Edits to an antibody Fv against a PEGA domain-containing protein

The target is a PEGA domain-containing protein from Bacillaceae: MIDTAYVEIKCARELYAASRKYRVFINDHFVGSLKRRQKMTIEVPAGTHKLFATNDASFTETLELSIQEGDKVSYQLKGCRDKSLSFTKILAI

The starting Fv, with its heavy chain (HC) and light chain (LC) each numbered sequentially, is: VH: QVQLVQSGAEVKKPGSSVKVSCKASGGRFEFYIYSWVRQAPGQGLEYLGYIMLISGSLNYNEKFKGRVTITADKSTSTAYMELSSLRSEDTAVYYCAREDPSDEEPSEDGFVWGQGTMVTVSS VL: DVVMTQSPLSLPVTLGQPASISCRSSQSLLTFPGTTYLNWFQQRPGQSPRRLIYKVSNRDSGVPDRFSGSGSGTDFTLKISRVEAEDVGVYYCMQTSFLPRTFGQGTKLEIK

Predicted starting complex, target first:
């Protein structure tokens, strides 16, 4: 219970026509949906995780995350003009 | 409209292999989990493994000690399960199932089973 | 492996009467992300299984509302409020919280 970390996913604000809803998966489990400009924060156990998302037309590549206890990692999810779907890590400075 | 059609019944000798196909129609093939389950005559259901195409994940029941191989061919929308080193106790009906990994809303297509493939292993 | 234990294994029921099937797991099925992946399947004689319930209590589309699921942790129940002739078959619980996925032994429901 205490050995946890956080994955934050922010859905981008897009000017191009994009899906209305993105479904997010961690370790092949559905963890929730995001609409434009929404975010989710997901509590995960420390360790290695797989992250991907889909908008029912395309899907991201699967990210492998190694997360230590107490870490928070953040990603931006966006659709691109070529209709691909991607994550970009948000770096804390 | 989702339908999983499996290959026909097979009779096999001990020590050989069998490869069962499962052709999916309806929906995009790569957006689902394809799992395999068997049922020996008069017995319950037993999980073999799955492939989740969207993530590339493969999972096998370790009870089978690497005798099970699950694959898929996106161009034909077909999943496959191969069981090697067959024994008489592998005699069973083998089912494929397609699972929607997203469970946000109820759907009649959320978990769909194939018709089953009888595999008989006898000398 | 998570062991799933059903009771009873044989369930004769009078038409129109309720039926209840228990499923117990050898460990809590609550897992990441705070979800319990306990499913119920029905297999009518000579047919492939059909999912009735997912995530403990959610009915699939087309499943009659006389079927309901409940439970948490290690103890789960499938209830049929009024048994109909078409309900004859074998009922299985299955967990997908942990690998390997595992089924209960099955409960054969019969009309007496």
């Amino acid at each position: 219970m205490i050995d946890t970390a956080y994955v934050e996913i922010k859905c981008a604000r897009e000017l191009y026509a994009a899906s209305r809803k993105y479904r997010v998966f961690i370790n092949d489990h559905f963890v929730g949906s995001l609409k434009r400009r929404q975010k989710m924060t997901i509590e995960v156990p420390a360790g290695t995780h797989k992250l991907f998302a889909t908008n029912d037309a395309s899907f991201t590549e699967t990210l492998e995350l190694s997360i230590q206890e107490g870490d928070k990692v953040s990603y931006q999810l966006k659709g691109c003009r070529d209709k691909s779907l991607s994550f970009t890590k948000i770096l804390a400075i | 409209q989702v339908q999983l059609v499996q290959s026909g019944a097979e009779v096999k000798k001990p020590g050989s292999s069998v490869k069962v196909s499962c052709k999916a129609s309806g929906g995009r093939f790569e957006f689902y989990i394809y799992s395999w389950v068997r049922q020996a005559p008069g017995q319950g259901l037993e999980y073999l493994g799955y492939i989740m195409l969207i993530s590339g994940s493969l999972n096998y029941n370790e009870k089978f000690k690497g005798r099970v191989t699950i694959t898929a061919d996106k161009s034909t929308s077909t999943a496959y399960m191969e069981l090697s080193s067959l024994r008489s106790e592998d005699t069973a009906v083998y089912y494929c199932a397609r699972e929607d990994p997203s469970d946000e809303e109820p759907s009649e297509d959320g978990f769909v089973w194939g018709q089953g493939t009888m595999v008989t292993v006898s000398s | 492996d998570v062991v799933m234990t059903q009771s009873p294994l044989s369930l004769p029921v009078t038409l129109g009467q309720p039926a209840s099937i228990s499923c117990r797991s050898s460990q809590s099925l609550l897992t990441f992300p705070g979800t319990t992946y306990l499913n119920w399947f029905q297999q009518r004689p000579g047919q492939s299984p059909r999912r009735l319930i997912y995530k403990v209590s959610n009915r699939d589309s087309g499943v009659p509302d006389r079927f309901s699921g409940s439970g948490s942790g290690t103890d789960f129940t499938l209830k049929i409020s009024r048994v109909e002739a078409e309900d004859v078959g074998v009922y299985y619980c299955m967990q997908t919280s942990f690998l390997p996925r595992t089924f209960g032994q099955g409960t054969k429901l019969e009309i007496k």

All structures and changes in binding described here are computed predictions, and none has been checked by measurement.

Design 1 makes the edits HC Y50S, HC P101S and LC Y37N, following which the complex shows impaired predicted binding. HC Pro101 rests against target Phe25, which serine only grazes. LC Asn37 gives up the tyrosine's contact with target His29, and HC Ser50 loses a marginal one with target Asp28. Removing these rings probably leaves the target less well covered. The starting Fv remains the parent, the best design so far and the basis of the next.

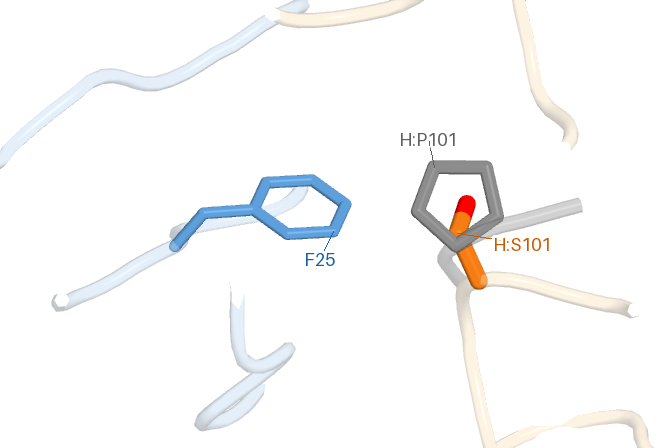
HC P101S beside target Phe25, with the old side chain in gray, the new one in orange and the target in blue. Here and below, any dashes link polar atoms that lie close in one sampled model; some don't hold up in repeat predictions, and the text doesn't count them.

Design 2, carrying HC E30P, S55M and S57T, is predicted to be much the same binder as the parent. Both serines lose their hydrogen bonds to target Asp28, and HC position 30 leaves target Phe59. In exchange, the longer HC Met55 reaches across target Ile26, Asn27, Lys50 and Phe52. The wider packing may offset the lost polar contacts. The parent is kept.

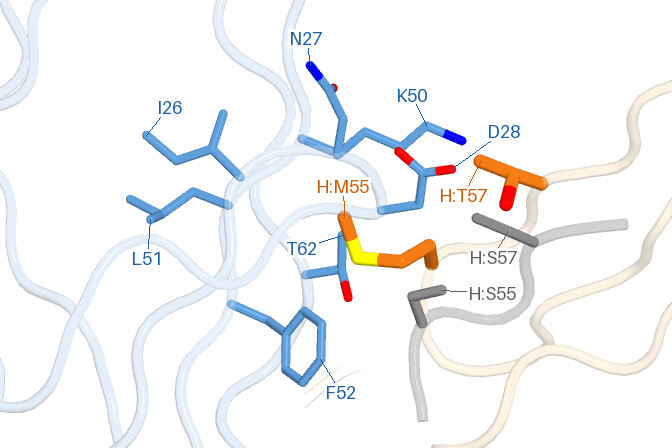
HC S55M and S57T among target residues including Asp28, Lys50 and Phe52.

Design 3, with HC R28L and D103L, is expected to bind like the parent. Leucine cannot make the hydrogen bond from HC Arg28 to the backbone of target Ala57, and HC Asp103 has only a slight contact with target Phe30 to lose. Neither original side chain appears essential, and the edits are not carried forward.

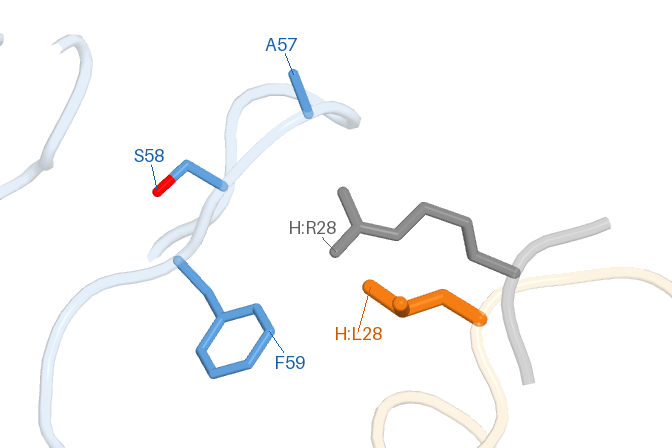
HC R28L beside target Ala57, Ser58 and Phe59.

Design 4, the variant HC M52N with LC L99T, gives a predicted loss of affinity. HC Met52 lies against target Asp28 and Phe52, whereas asparagine hydrogen-bonds to the aspartate and leaves the aromatic ring. LC position 99 has no stable target contact in either form. The new polar bond seems a poor exchange for nonpolar packing, and the parent stands.

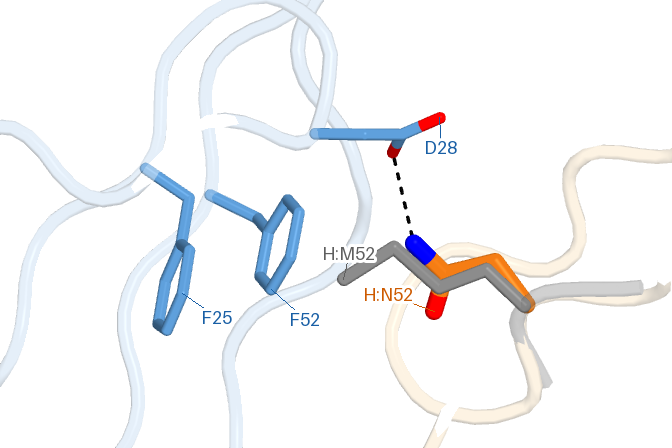
HC M52N with target Phe25, Asp28 and Phe52.

Following HC M52N and LC Y37D in design 5, modelled binding is impaired. HC Asn52 again trades packing for a hydrogen bond to target Asp28, while LC Asp37 only brushes target His29, which the tyrosine lies against. The edit shared with design 4 is the likelier cause, although it is not isolated. Both edits are dropped.

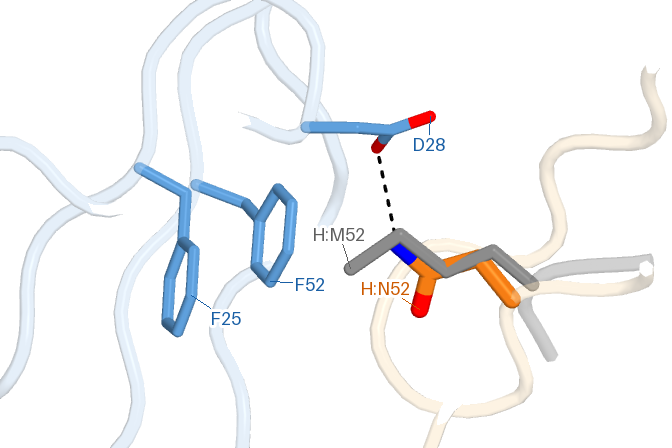
HC M52N in design 5, near target Phe25, Asp28 and Phe52.

Carrying HC M52V, HC S55Y and LC Y37Q, design 6 is predicted to be a far weaker binder than the parent, which is retained. The original residues contact target Asp28, Phe52 and His29. The variant cannot be placed reliably on the target, so no new contacts are available to explain the loss.

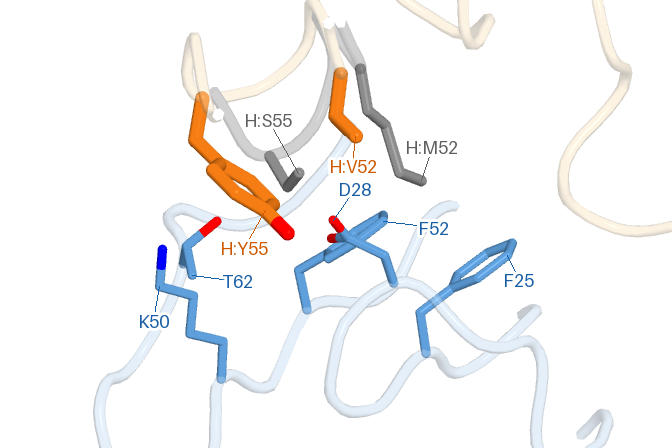
HC S55Y and M52V laid onto the parent's pose, near target Asp28, Lys50 and Phe52.

With HC E104D and LC T36I, design 7 is computed to bind better than the parent. The shorter HC Asp104 keeps the salt bridges to target Lys21 and Arg23 and the contact with target Phe30, but lacks the hydrogen bond to target Ser33 in this model. Neither residue at LC position 36 engages the target steadily. An acid suits this basic patch, but the contacts do not explain the gain. Design 7 becomes the parent.

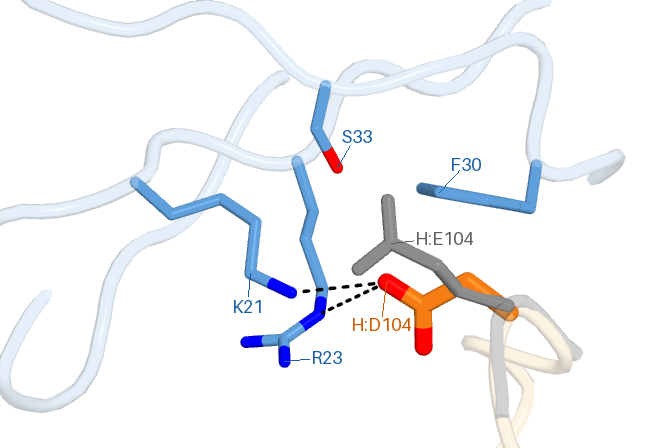
HC E104D with target Lys21, Arg23, Phe30 and Ser33.

Design 8 combines HC M52R, HC P101I and LC F32V, for a large predicted loss of affinity. In the parent, LC Phe32 covers a nonpolar patch of target Ile26, Val31, Ile42, Val44 and Pro45, while HC Met52 and Pro101 meet target Phe52 and Phe25. Valine may be too small for that patch and arginine too polar for its site, but the variant has no dependable pose in which to check this. It is set aside.

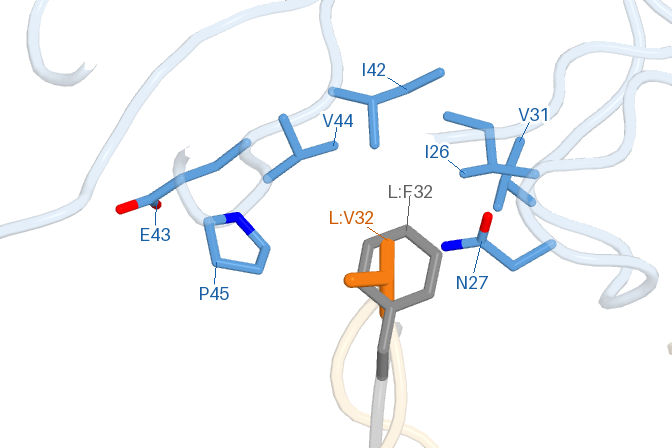
LC F32V beside target residues including Ile26, Val31, Ile42 and Val44.

Following HC F31L, HC S55E and LC T96N, design 9 shows essentially unchanged predicted binding. HC Leu31 touches target Asp56 in place of the phenylalanine's contacts with target Ala57, Ser58 and Phe59. HC Glu55 gains a salt bridge to target Lys50, but puts a negative charge near target Asp28, the serine's former hydrogen-bond partner. LC Asn96 adds a backbone hydrogen bond with target His29. Gains and losses may cancel, and design 7 remains the parent.

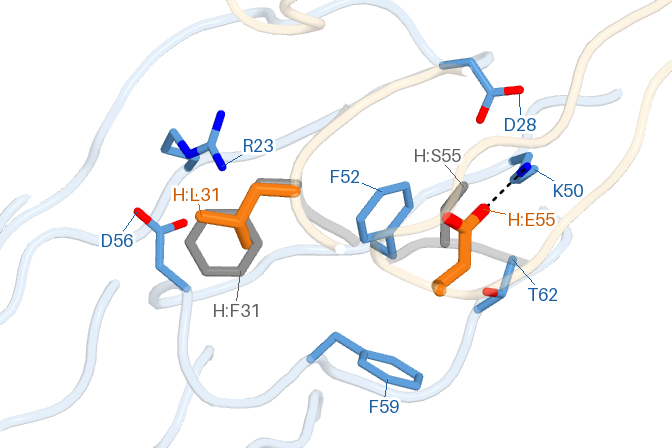
HC S55E and F31L near target Asp28, Lys50, Asp56 and Phe59, with the parent laid onto the new pose.

Design 10, carrying HC M52F, LC Y37D and LC F98H, is predicted to be a stronger binder than the parent. HC Phe52 meets target Asp28 and Phe52 as methionine does, and its broad, rigid ring may fit that surface better. LC Asp37 retains little of the tyrosine's contact with target His29, and LC position 98 has no stable contact before or after. The phenylalanine is a plausible source of the gain, though not an isolated one. All three edits pass into the new parent.

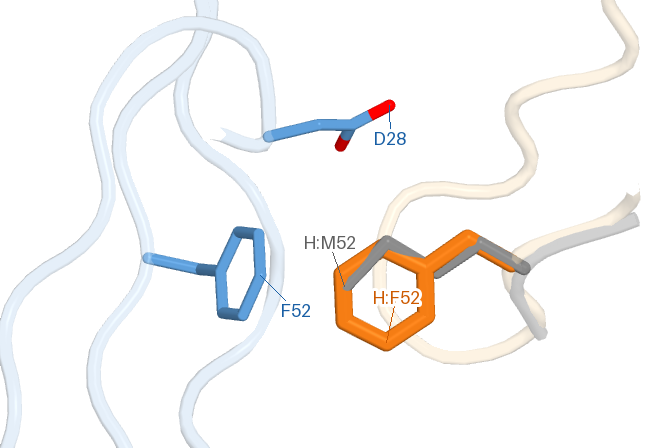
HC M52F against target Asp28 and Phe52.

Design 11, with HC R28K and F52N, is expected to bind far worse than the parent. Lysine, like arginine, only skims target Asp56 and Ala57. HC Asn52 loses the ring's packing against target Asp28 and Phe52 and makes no lasting contact of its own, which points to this edit as the main cost. Neither is kept.

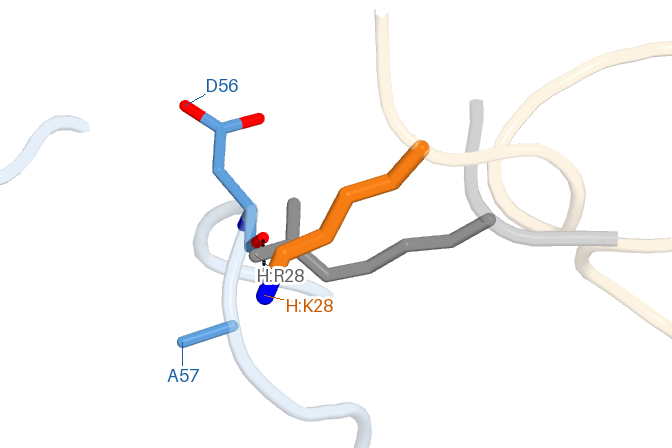
HC R28K beside target Asp56 and Ala57.

Design 12, the variant HC F52N, HC D104E and LC T96E, gives a large predicted loss of affinity and is discarded. Its pose is too uncertain to interpret. The edits remove the ring facing target Phe52, lengthen the acid paired with target Lys21 and Arg23, and add a charge near target His29. The result agrees with the earlier designs containing HC Asn52, although the other edits may contribute.

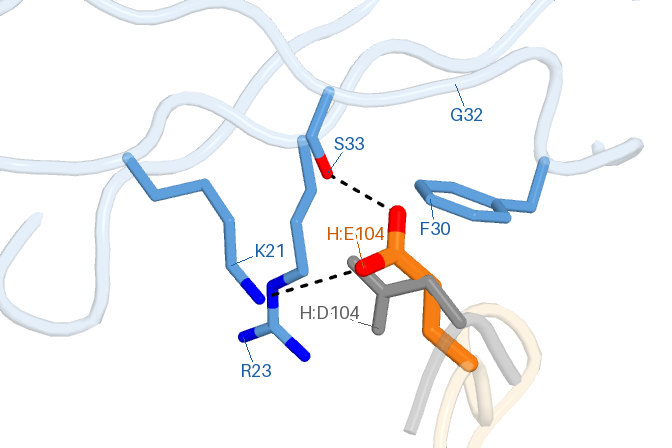
HC D104E with target Lys21, Arg23, Phe30, Gly32 and Ser33.

Following HC F31S, I54R and S55F, design 13 shows severely impaired binding in the model. HC Ser31 loses the ring's contacts with target Thr54, Ser58 and Phe59. HC Arg54 still lies against target Phe52 and Phe59 but lacks the backbone hydrogen bond to target Thr62. HC Phe55 packs more widely than serine but cannot replace its hydrogen bond to target Asp28, and HC Phe52 parts from target Phe52. The added bulk may disturb the loop's fit. The parent is unchanged.

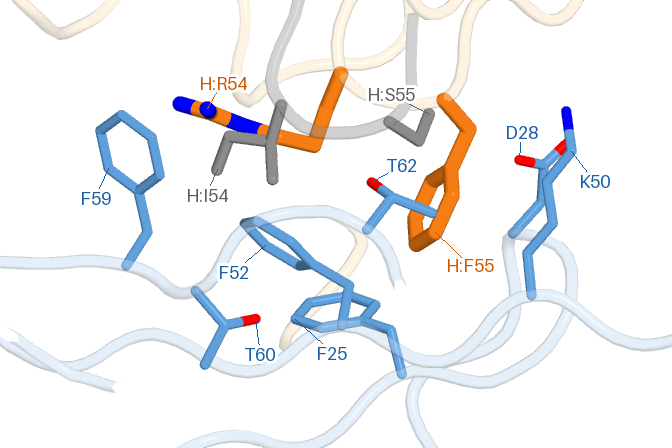
HC S55F and I54R among target residues including Asp28, Phe52, Phe59 and Thr62.

Carrying HC F31L and S102E, design 14 is predicted to be a much weaker binder than the parent. HC Leu31 scarcely reaches target Thr54 and Phe59, both of which phenylalanine covers. HC Glu102 replaces a serine lying against target Phe25 and Phe30 and forms salt bridges with target Lys21 and Arg23. However, HC Asp104 loses its bridge to that arginine and HC Glu105 its bridge to that lysine, so the acids appear to compete. The edits are dropped.

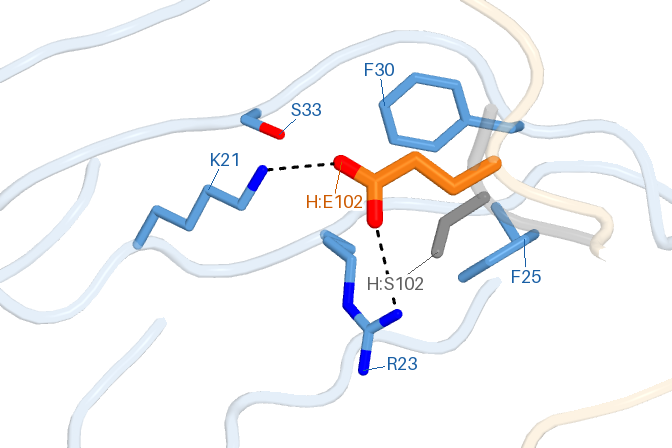
HC S102E with target Lys21, Arg23, Phe25, Phe30 and Ser33.

With HC F31Y and I54L, design 15 is computed to bind far worse than the parent. HC Tyr31 keeps only a faint contact with target Thr54 and leaves target Ser58 and Phe59. HC Leu54 retains the packing against target Phe52 and Phe59 but not the backbone hydrogen bond to target Thr62. Both edits are conservative, which suggests that this region is sensitive to exact shape. Design 10 remains the parent.

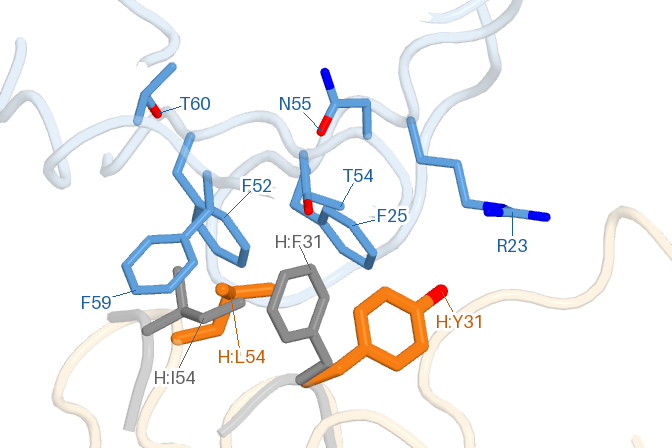
HC F31Y and I54L near target residues including Phe52, Thr54 and Phe59.

Design 16 pairs HC S55N with LC K55V, for a predicted loss of affinity. HC Asn55 hydrogen-bonds to target Thr62 instead of Asp28, while HC Ile54 loses its own bond to that threonine and HC Phe31 shifts off target Thr54 and Phe59. LC Val55 gives up only a glancing contact with target Phe30, so the HC rearrangement seems the likelier cause. The parent is retained.

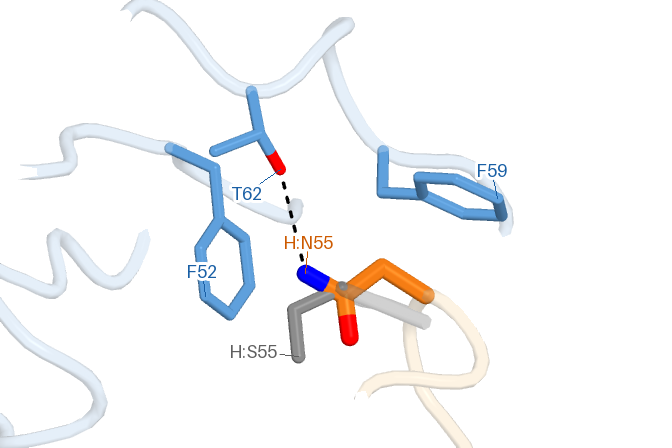
HC S55N near target Phe52, Phe59 and Thr62, with the parent laid onto the new pose.

Following HC G110S and LC P33F, design 17 shows improved predicted binding. LC Pro33 has no stable target contact in the parent, whereas phenylalanine spreads over target Ile26, His29, Val31, Ile42 and Val44. HC position 110 holds no steady contact as either residue. Burial of this largely nonpolar patch probably explains the gain, although an indirect effect of the serine is not excluded. Design 17 becomes the parent.

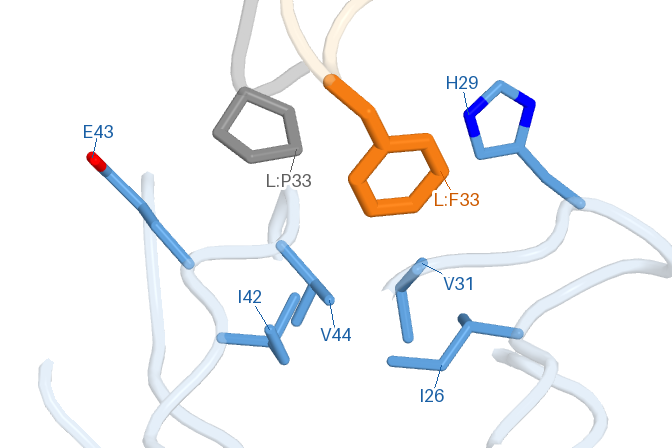
LC P33F with target Ile26, His29, Val31, Ile42, Glu43 and Val44.

Design 18, carrying HC F31L and P101W, is predicted to be a far weaker binder than the parent. HC Phe31 spans target Thr54, Ala57, Ser58 and Phe59, of which leucine keeps only the last. HC Trp101 meets target Phe25 as proline does, gaining no new partner for its bulk. Either edit could be responsible, and neither is kept.

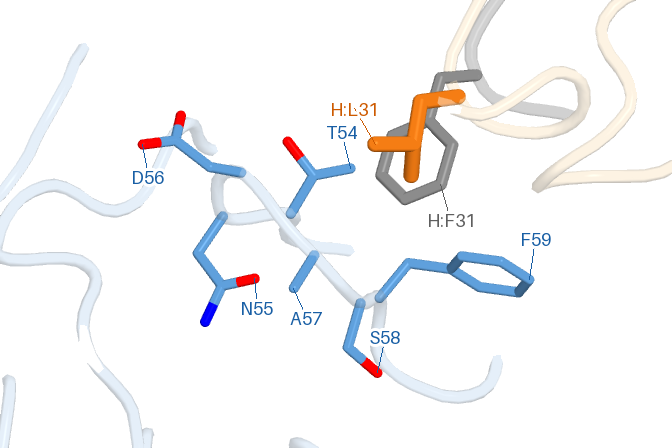
HC F31L beside target Thr54 through Phe59.

The best design overall is design 17, which is predicted to bind far better than the starting Fv and has a confidently modelled interface. It carries HC M52F, E104D and G110S together with LC P33F, T36I, Y37D and F98H: VH: QVQLVQSGAEVKKPGSSVKVSCKASGGRFEFYIYSWVRQAPGQGLEYLGYIFLISGSLNYNEKFKGRVTITADKSTSTAYMELSSLRSEDTAVYYCAREDPSDDEPSEDSFVWGQGTMVTVSS VL: DVVMTQSPLSLPVTLGQPASISCRSSQSLLTFFGTIDLNWFQQRPGQSPRRLIYKVSNRDSGVPDRFSGSGSGTDFTLKISRVEAEDVGVYYCMQTSHLPRTFGQGTKLEIK

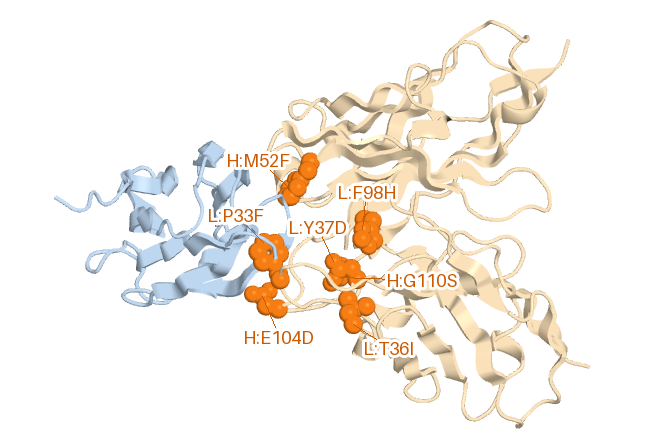
The final complex, with the target in pale blue, the binder in pale orange and the side chains that differ from the start as orange spheres.

The predictions favor aromatic cover of two largely nonpolar regions of this target. On one, HC Phe31, Phe52, Ile54 and Pro101 meet target Phe25, Phe52 and Phe59. On the other, LC Phe32 and Phe33 cover the surface around target Ile26, Val31, Ile42 and Val44. The favored polar contacts are small hydroxyl side chains at HC positions 55 and 57 for target Asp28, and acids at HC positions 104 and 105, with serine at 102, for target Lys21 and Arg23.

The predictions most consistently disfavor asparagine at HC position 52. Replacing HC Phe31 accompanies large losses except in design 9, where other new contacts may compensate. Shrinking LC Phe32, replacing HC Pro101 or Ile54, and adding another acid at HC position 102 also look best avoided. Because every design combines edits, these preferences at single positions remain inferences.